# Tuning a minibinder against a plant adaptin-like domain

Target, a clathrin/coatomer adaptor adaptin-like N-terminal domain-containing protein from Pentapetalae: MAPPAQTHRSPSPSQPSGKGEVSDLKMQLRQLAGSRAPGTDDAKRELFKKVISCMTIGIDVSSVFSEMVMCSATSDIVLKKMCYLYVGNYAKHNPDLALLTINFLQRDCKDEDPMIRGLALRSLCSLRVTNLVEYLVGPLGSGLKDSNGYVRTVASIGVLKLYHISASTCMDADFPATLKHLMLNDRDAQMDLENKEFEEEESQLITY

Starting binder, 68 residues: SKERFVEALVAFLRQEGVSPETADRVRENARRLLATGDPAYLDEIDSIVPPAHSVVVIAVLFLARKAN

Structure prediction before any mutation:
Amino acid sequence: MAPPAQTHRSPSPSQPSGKGEVSDLKMQLRQLAGSRAPGTDDAKRELFKKVISCMTIGIDVSSVFSEMVMCSATSDIVLKKMCYLYVGNYAKHNPDLALLTINFLQRDCKDEDPMIRGLALRSLCSLRVTNLVEYLVGPLGSGLKDSNGYVRTVASIGVLKLYHISASTCMDADFPATLKHLMLNDRDAQMDLENKEFEEEESQLITY
Amino acid sequence: SKERFVEALVAFLRQEGVSPETADRVRENARRLLATGDPAYLDEIDSIVPPAHSVVVIAVLFLARKAN
């Protein structure tokens, strides 16, 4: 006899409606953050899905911020992507979390994996925290000179986003000159945009 | 596509108060830059666009080059 509620339902039976559900997620995330057992990343993905689901329907899951960040210290890009979505959501309205999010993403902008560097830089530039724009200059400058064409493309889009927030910051960093150099000399970048997943999101950026 | 980026750039410049005549010159030079890679077209664009918009123009053209 199988418990019927486990086989099917939308997130509804899991309607994490209360503090107990978030508290349970926090405890489980904390336990996984300390684990090196095989399958730990798969278990983290399931918990991250629950956290994102709670967040999407308006349940306050800000209390698991530290656990989400600790659990994302892995090479699993799916976990990184879900973590960046989570932290970015809370950074927009919470100044303390905004600074912590910036520090976390700046670290990942230096990751060994260029897909992680690019994703972190993209997430960092999407925060729109206008009083913290000085923290974007270093990561953008490094990103424009990154060895990987995807990261250079992300950095170029990030400079455009920064320009809409603070044109003077871009001019002081001499980003126009760096971009002009890339425009004329960056031969590898053409192949990176054939990734349709990336191209469709970025083509709309100009109109906002 | 490259053309979408060019038209978005032109629309941006028009929103920022650039004359229709200047916006048309940017469109034509952008198309030729993207078709040929000749830096003279970028120099022409840079010379006619207000300096305040230089970052947007160059960034958008770089992205347009990468499109497709």

The site is a mostly helical surface of the target. Its middle includes Ser156, Leu160, Tyr163, Leu179, Lys180 and Met183. Beside these lie a loop from Asp186 to Met191 and a helical stretch near the C-terminus containing Glu199, Glu200 and Ile206. The binder lays helix 4 across the middle, helices 2 and 3 meet the area around Lys180 and Met183, and helix 1 faces Ile206.

All structures and binding outcomes here are computational estimates, and none has been measured. Each variant puts one mutation into the running best, which at first is the starting binder. The mutated residue is always the binder's.

## The end of helix 4 and the binder's N-terminus

The first variant has leucine in place of Lys66, and its predicted binding is equivalent to the starting binder's. Near the end of helix 4, lysine packs against the target's Ala189. Leucine keeps that contact and adds Thr153. Trading a charge for a little more nonpolar contact apparently buys nothing here, so Lys66 stays.

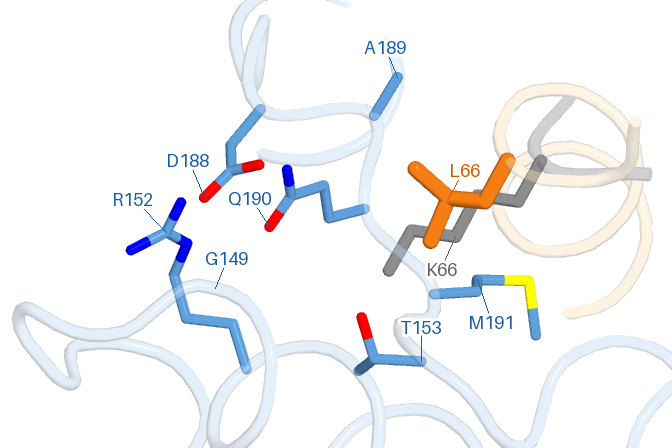
Leucine in place of Lys66 near the target's Thr153 and Ala189, with the old side chain gray, the new one orange and target residues blue. In every panel, a dashed line is a polar contact in that particular model; a bond that most other predictions lack is treated as absent in the text.

With leucine in place of Phe5, the modelled grip on the target neither tightens nor loosens. In helix 1, the phenylalanine ring rests on the target's Ile206, whereas the smaller leucine only grazes Ile206 and Glu202. The ring's contact therefore looks dispensable, but there is no gain to carry forward.

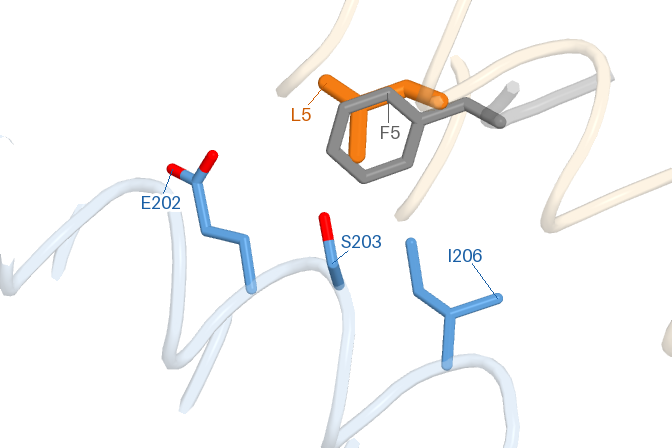
Leucine in place of Phe5, with the target's Glu202, Ser203 and Ile206.

Put asparagine in place of Ser1 and the predicted complex seems just as tightly bound. Serine has no persistent contact with the target at this stage, and asparagine merely brushes Glu199. Chain ends are often mobile, which may be why a longer polar group achieves so little. Ser1 remains.

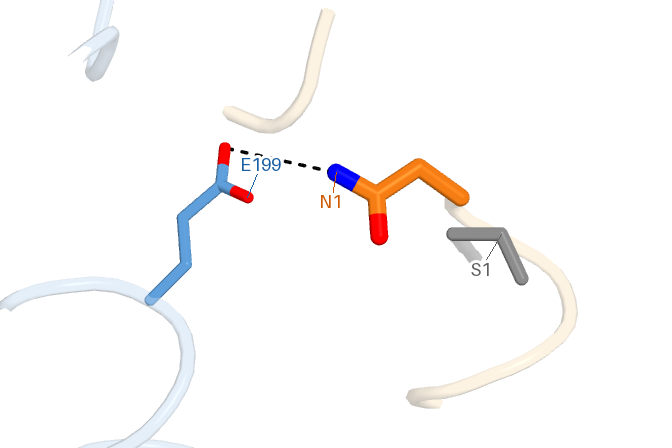
Asparagine in place of Ser1, beside the target's Glu199.

## Helix 4 against Ile206 and Met183

Think of threonine in place of Val60 as a predicted upgrade to binding. Both residues pack against the target's Ile206, and they have nearly the same branched shape, with a hydroxyl replacing a methyl. That could suit a partly exposed position, but no new hydrogen bond to the target appears, and the contacts don't explain the gain. The Thr60 variant becomes the running best.

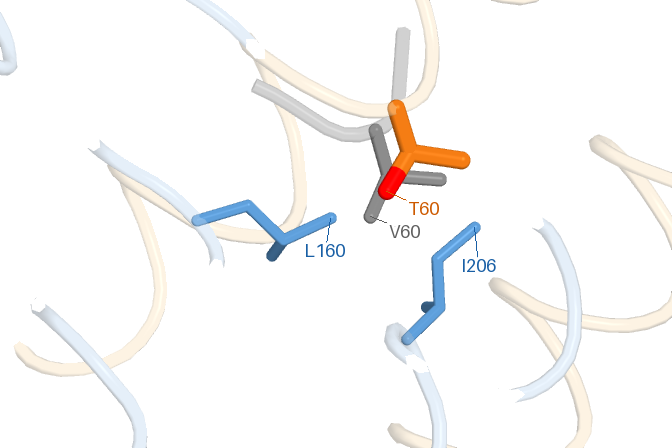
Threonine in place of Val60, with the target's Leu160 and Ile206.

For methionine in place of Arg65, we'd expect weaker binding than the running best's. Arginine packs on the target's Met183 and hydrogen-bonds to the backbone of Met183 and Asp186, although it also sits near the like charge of Arg187. The methionine variant cannot be placed reliably on the target, so its contacts are unknown. Methionine has no side-chain hydrogen-bond donor, and losing those backbone bonds plausibly costs more than removing the repulsion saves. Arg65 is kept.

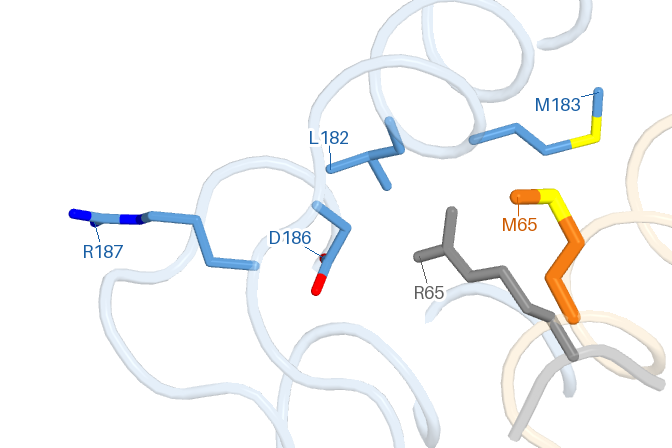
Methionine in place of Arg65, with the target's Leu182, Met183, Asp186 and Arg187.

Valine in place of Leu61 probably impairs binding. Leucine lies against the target's Met183, while the valine variant has no dependable modelled position on the target. Valine is shorter and less comfortable in a helix, so either lost reach or a disturbed helix 4 could be responsible. Leu61 stays.

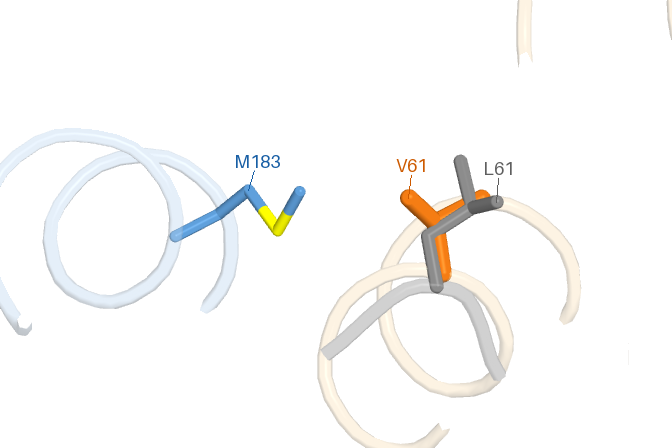
Valine in place of Leu61, next to the target's Met183.

## Helix 1 and the acidic stretch

Glutamine in place of Arg4 is predicted to bind worse than the running best. Arginine forms a salt bridge with the target's Glu200, and glutamine makes no lasting contact. This part of the target is rich in glutamates, so a long, positive side chain is a natural match and a shorter, neutral one likely gives up that attraction. Arg4 is retained.

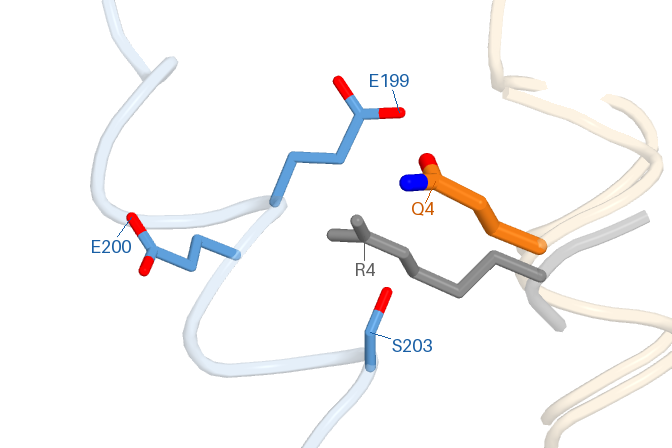
Glutamine in place of Arg4, with the target's Glu199, Glu200 and Ser203.

## Along helix 4 and across to helix 3

With histidine in place of Phe62, the computed grip loosens. Phenylalanine sits in helix 4 among the target's Ser156, Leu182, Met183 and Asp186. Histidine keeps the others but loses Ser156, suggesting that its smaller, more polar ring fills the space less well. Elsewhere the binder's Arg4 gains a hydrogen bond to the target's Ser203, which evidently doesn't compensate. The mutation is dropped.

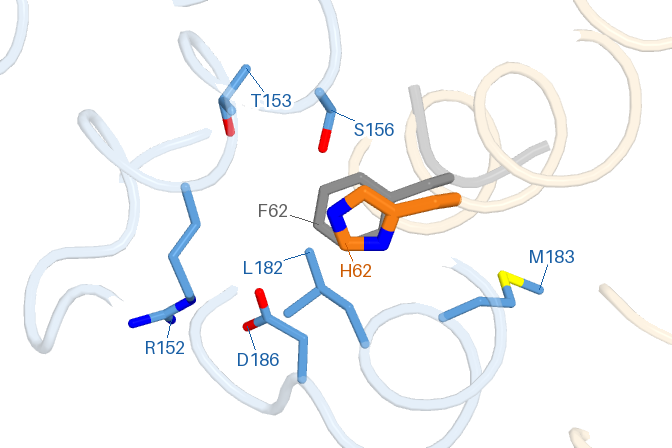
Histidine in place of Phe62, with target residues including Ser156, Leu182, Met183 and Asp186.

With leucine in place of Ala52, the modelled complex seems as tightly bound as before. This position, early in helix 4, hydrogen-bonds to the target's Tyr163 through its own backbone. Leucine offers the same backbone and adds no steady packing, which would explain why the extra bulk changes little. Ala52 stays.

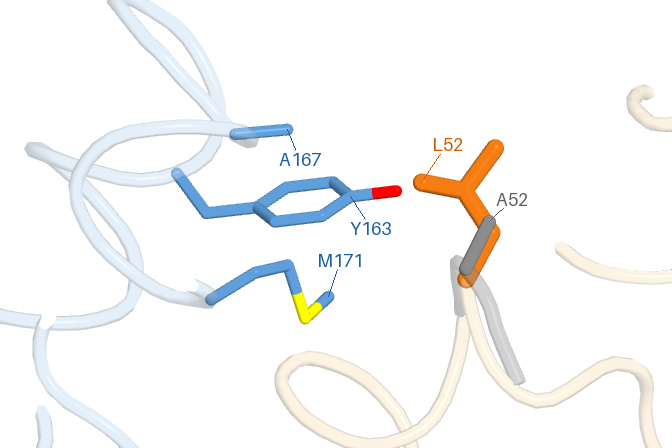
Leucine in place of Ala52, with the target's Tyr163, Ala167 and Met171.

Think of glutamate in place of Asp46 as neutral for predicted binding. Aspartate, in helix 3, forms a salt bridge with the target's Lys180. Glutamate preserves it and also packs against the lysine. A flexible lysine can presumably meet an acid of either length, and the running best keeps Asp46.

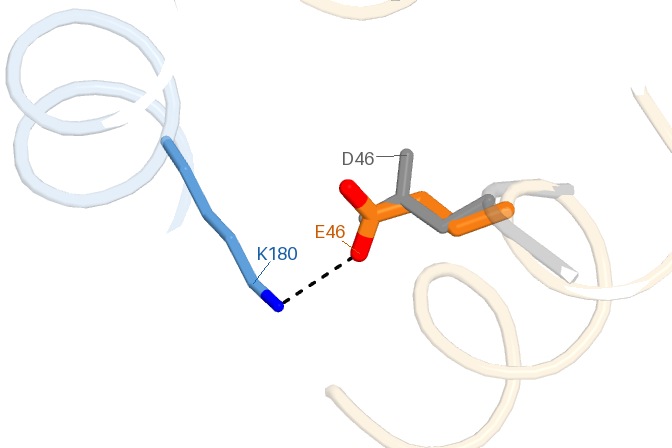
Glutamate in place of Asp46, facing the target's Lys180.

For tyrosine in place of Phe62, we'd expect much stronger binding than the running best's. Tyrosine retains phenylalanine's packing on the target's Ser156, Leu182, Met183 and Asp186, and adds packing on Arg152 and a hydrogen bond to Asp186. Taken with the histidine result, this suggests that polarity helps here when it comes on a ring big enough to fill the space, with the hydroxyl reaching a polar rim. Tyr62 joins Thr60 in the running best.

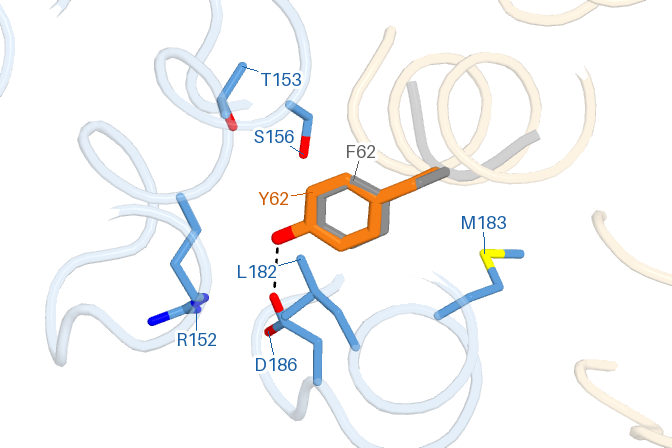
Tyrosine in place of Phe62, with target residues including Arg152, Ser156, Met183 and Asp186.

## The patches around Ile206 and Pro176

Tyrosine in place of Ala8 probably makes no difference to binding. Alanine in helix 1 already touches the target's Ile206, and tyrosine extends the contact to Leu205. The binder's Leu63 also picks up packing on the target's Thr153 and Ser156. The contacts don't show why this added packing goes unrewarded, and Ala8 stays.

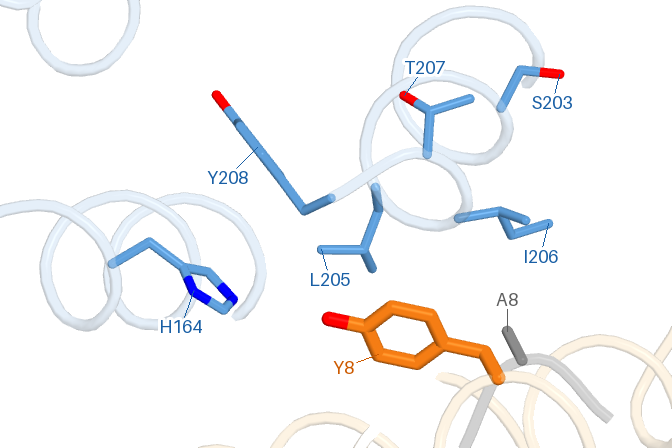
Tyrosine in place of Ala8, with target residues including Leu205 and Ile206.

Leucine in place of Ile58 comes out ahead of the running best in predicted binding. Isoleucine in helix 4 packs on the target's Leu179 and Lys180, and leucine holds both while also reaching Pro176. The two are the same size, but leucine branches farther from the backbone, which seems to fit this patch better and generally favors a helix. Leu58 is carried forward with Thr60 and Tyr62.

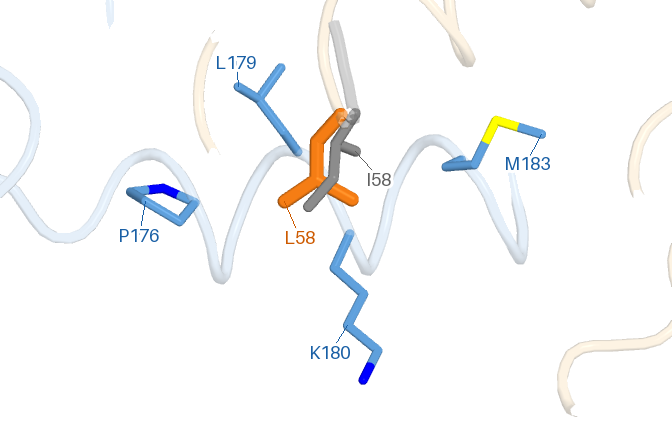
Leucine in place of Ile58, with the target's Pro176, Leu179, Lys180 and Met183.

## Around Met171, Leu160 and Glu199

With arginine in place of Pro51, the predicted grip is neither tighter nor looser. At the start of helix 4, both residues only skim the target's Met171, so the new charge has no evident partner. Elsewhere the binder's Arg4 loses its packing and salt bridge with the target's Glu200, at no apparent net cost. Pro51 is kept.

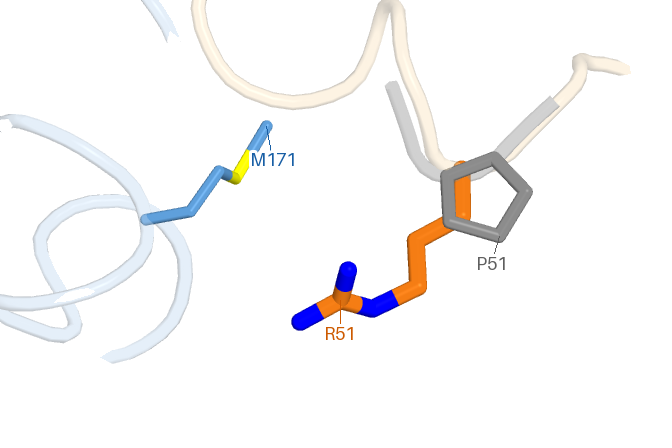
Arginine in place of Pro51, near the target's Met171.

Put tyrosine in place of Ala59 and the predicted complex seems far more loosely bound. Alanine sits in the middle of helix 4, directly against the target's Leu160 and Leu179. The tyrosine variant yields no trustworthy arrangement of the two proteins. The likely reason is that there is room for a methyl group but not a ring, which would stop the helix from seating. Ala59 stays.

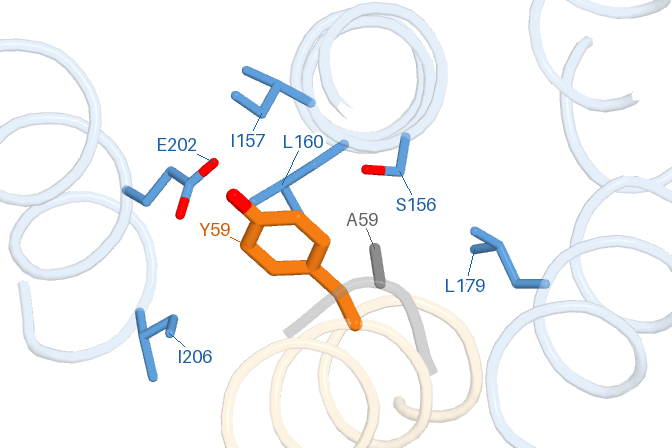
Tyrosine in place of Ala59, with target residues including Ser156, Ile157, Leu160 and Leu179.

Think of tyrosine in place of Lys2 as a neutral mutation for modelled binding. Lysine in helix 1 hardly reaches the target's Glu199, and tyrosine finds no regular partner. Nearby, the binder's Ser1 loses a backbone hydrogen bond to Glu199, while Arg4 trades its Glu200 salt bridge for a hydrogen bond to the target's Ser203. This edge of the interface appears able to rearrange cheaply. Lys2 remains.

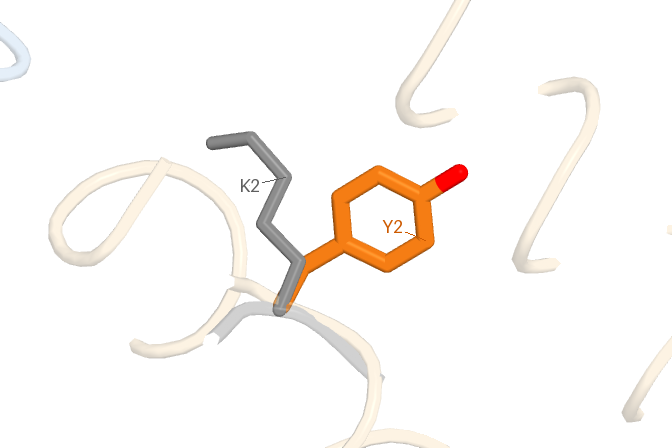
Tyrosine in place of Lys2, with no target residue close enough to be drawn.

For glutamate in place of Pro51, we'd expect binding on par with the running best's. Like proline and arginine, glutamate makes only glancing contact with the target's Met171, so this position seems indifferent to charge. Farther off, the binder's Lys66 gains a salt bridge with the target's Asp186 and loses a backbone hydrogen bond with Met191. Ala8 slips off the target's Ser203, and Arg4 again loses its bridge to Glu200. These shifts have no clear net effect, and Pro51 stays.

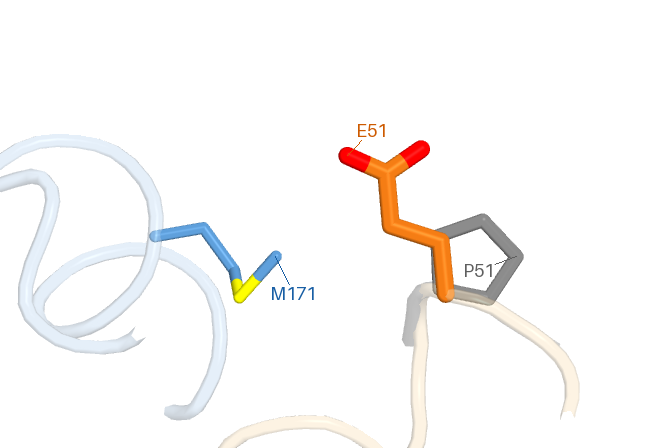
Glutamate in place of Pro51, near the target's Met171.

## The whole interface

The best design overall carries leucine in place of Ile58, threonine in place of Val60 and tyrosine in place of Phe62, all in helix 4. It is predicted to bind far better than the starting binder, and its interface is modelled with confidence.

Final sequence: SKERFVEALVAFLRQEGVSPETADRVRENARRLLATGDPAYLDEIDSIVPPAHSVVVLATLYLARKAN

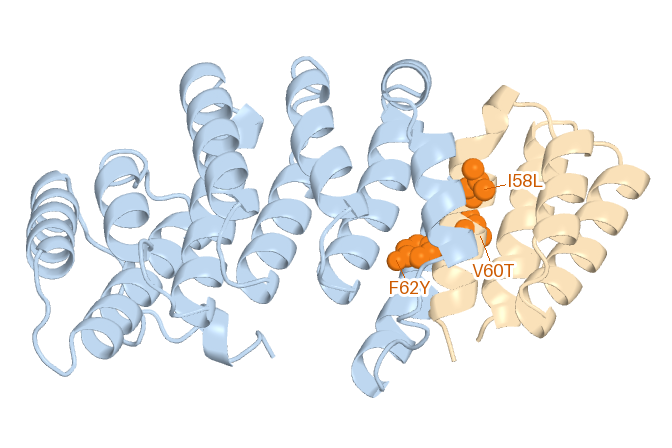
The whole final complex, with the target pale blue, the binder pale orange and the side chains that differ from the start shown as orange spheres.

The predictions favor a closely fitted helix 4. The binder's position 62 does best with tyrosine, a full aromatic ring that also hydrogen-bonds to the target's Asp186. Position 58 prefers leucine against Pro176, Leu179 and Lys180, and position 59 appears to need a small residue against Leu160 and Leu179. Leu61 lies on Met183, and Arg65 supplies hydrogen bonds to the target's backbone. Threonine is preferred to valine at 60, for reasons that remain unclear.

Around that core, the models support arginine at the binder's position 4, facing the target's glutamates, although the particular bridge to Glu200 comes and goes. Either acid serves at 46 opposite Lys180. Positions 1, 2, 5, 8, 51, 52 and 66 tolerate the mutations tried but gain nothing from them. The changes to avoid, on these predictions, are bulk at 59, a smaller polar ring at 62, a shorter branched residue at 61, and neutral replacements for Arg4 or Arg65.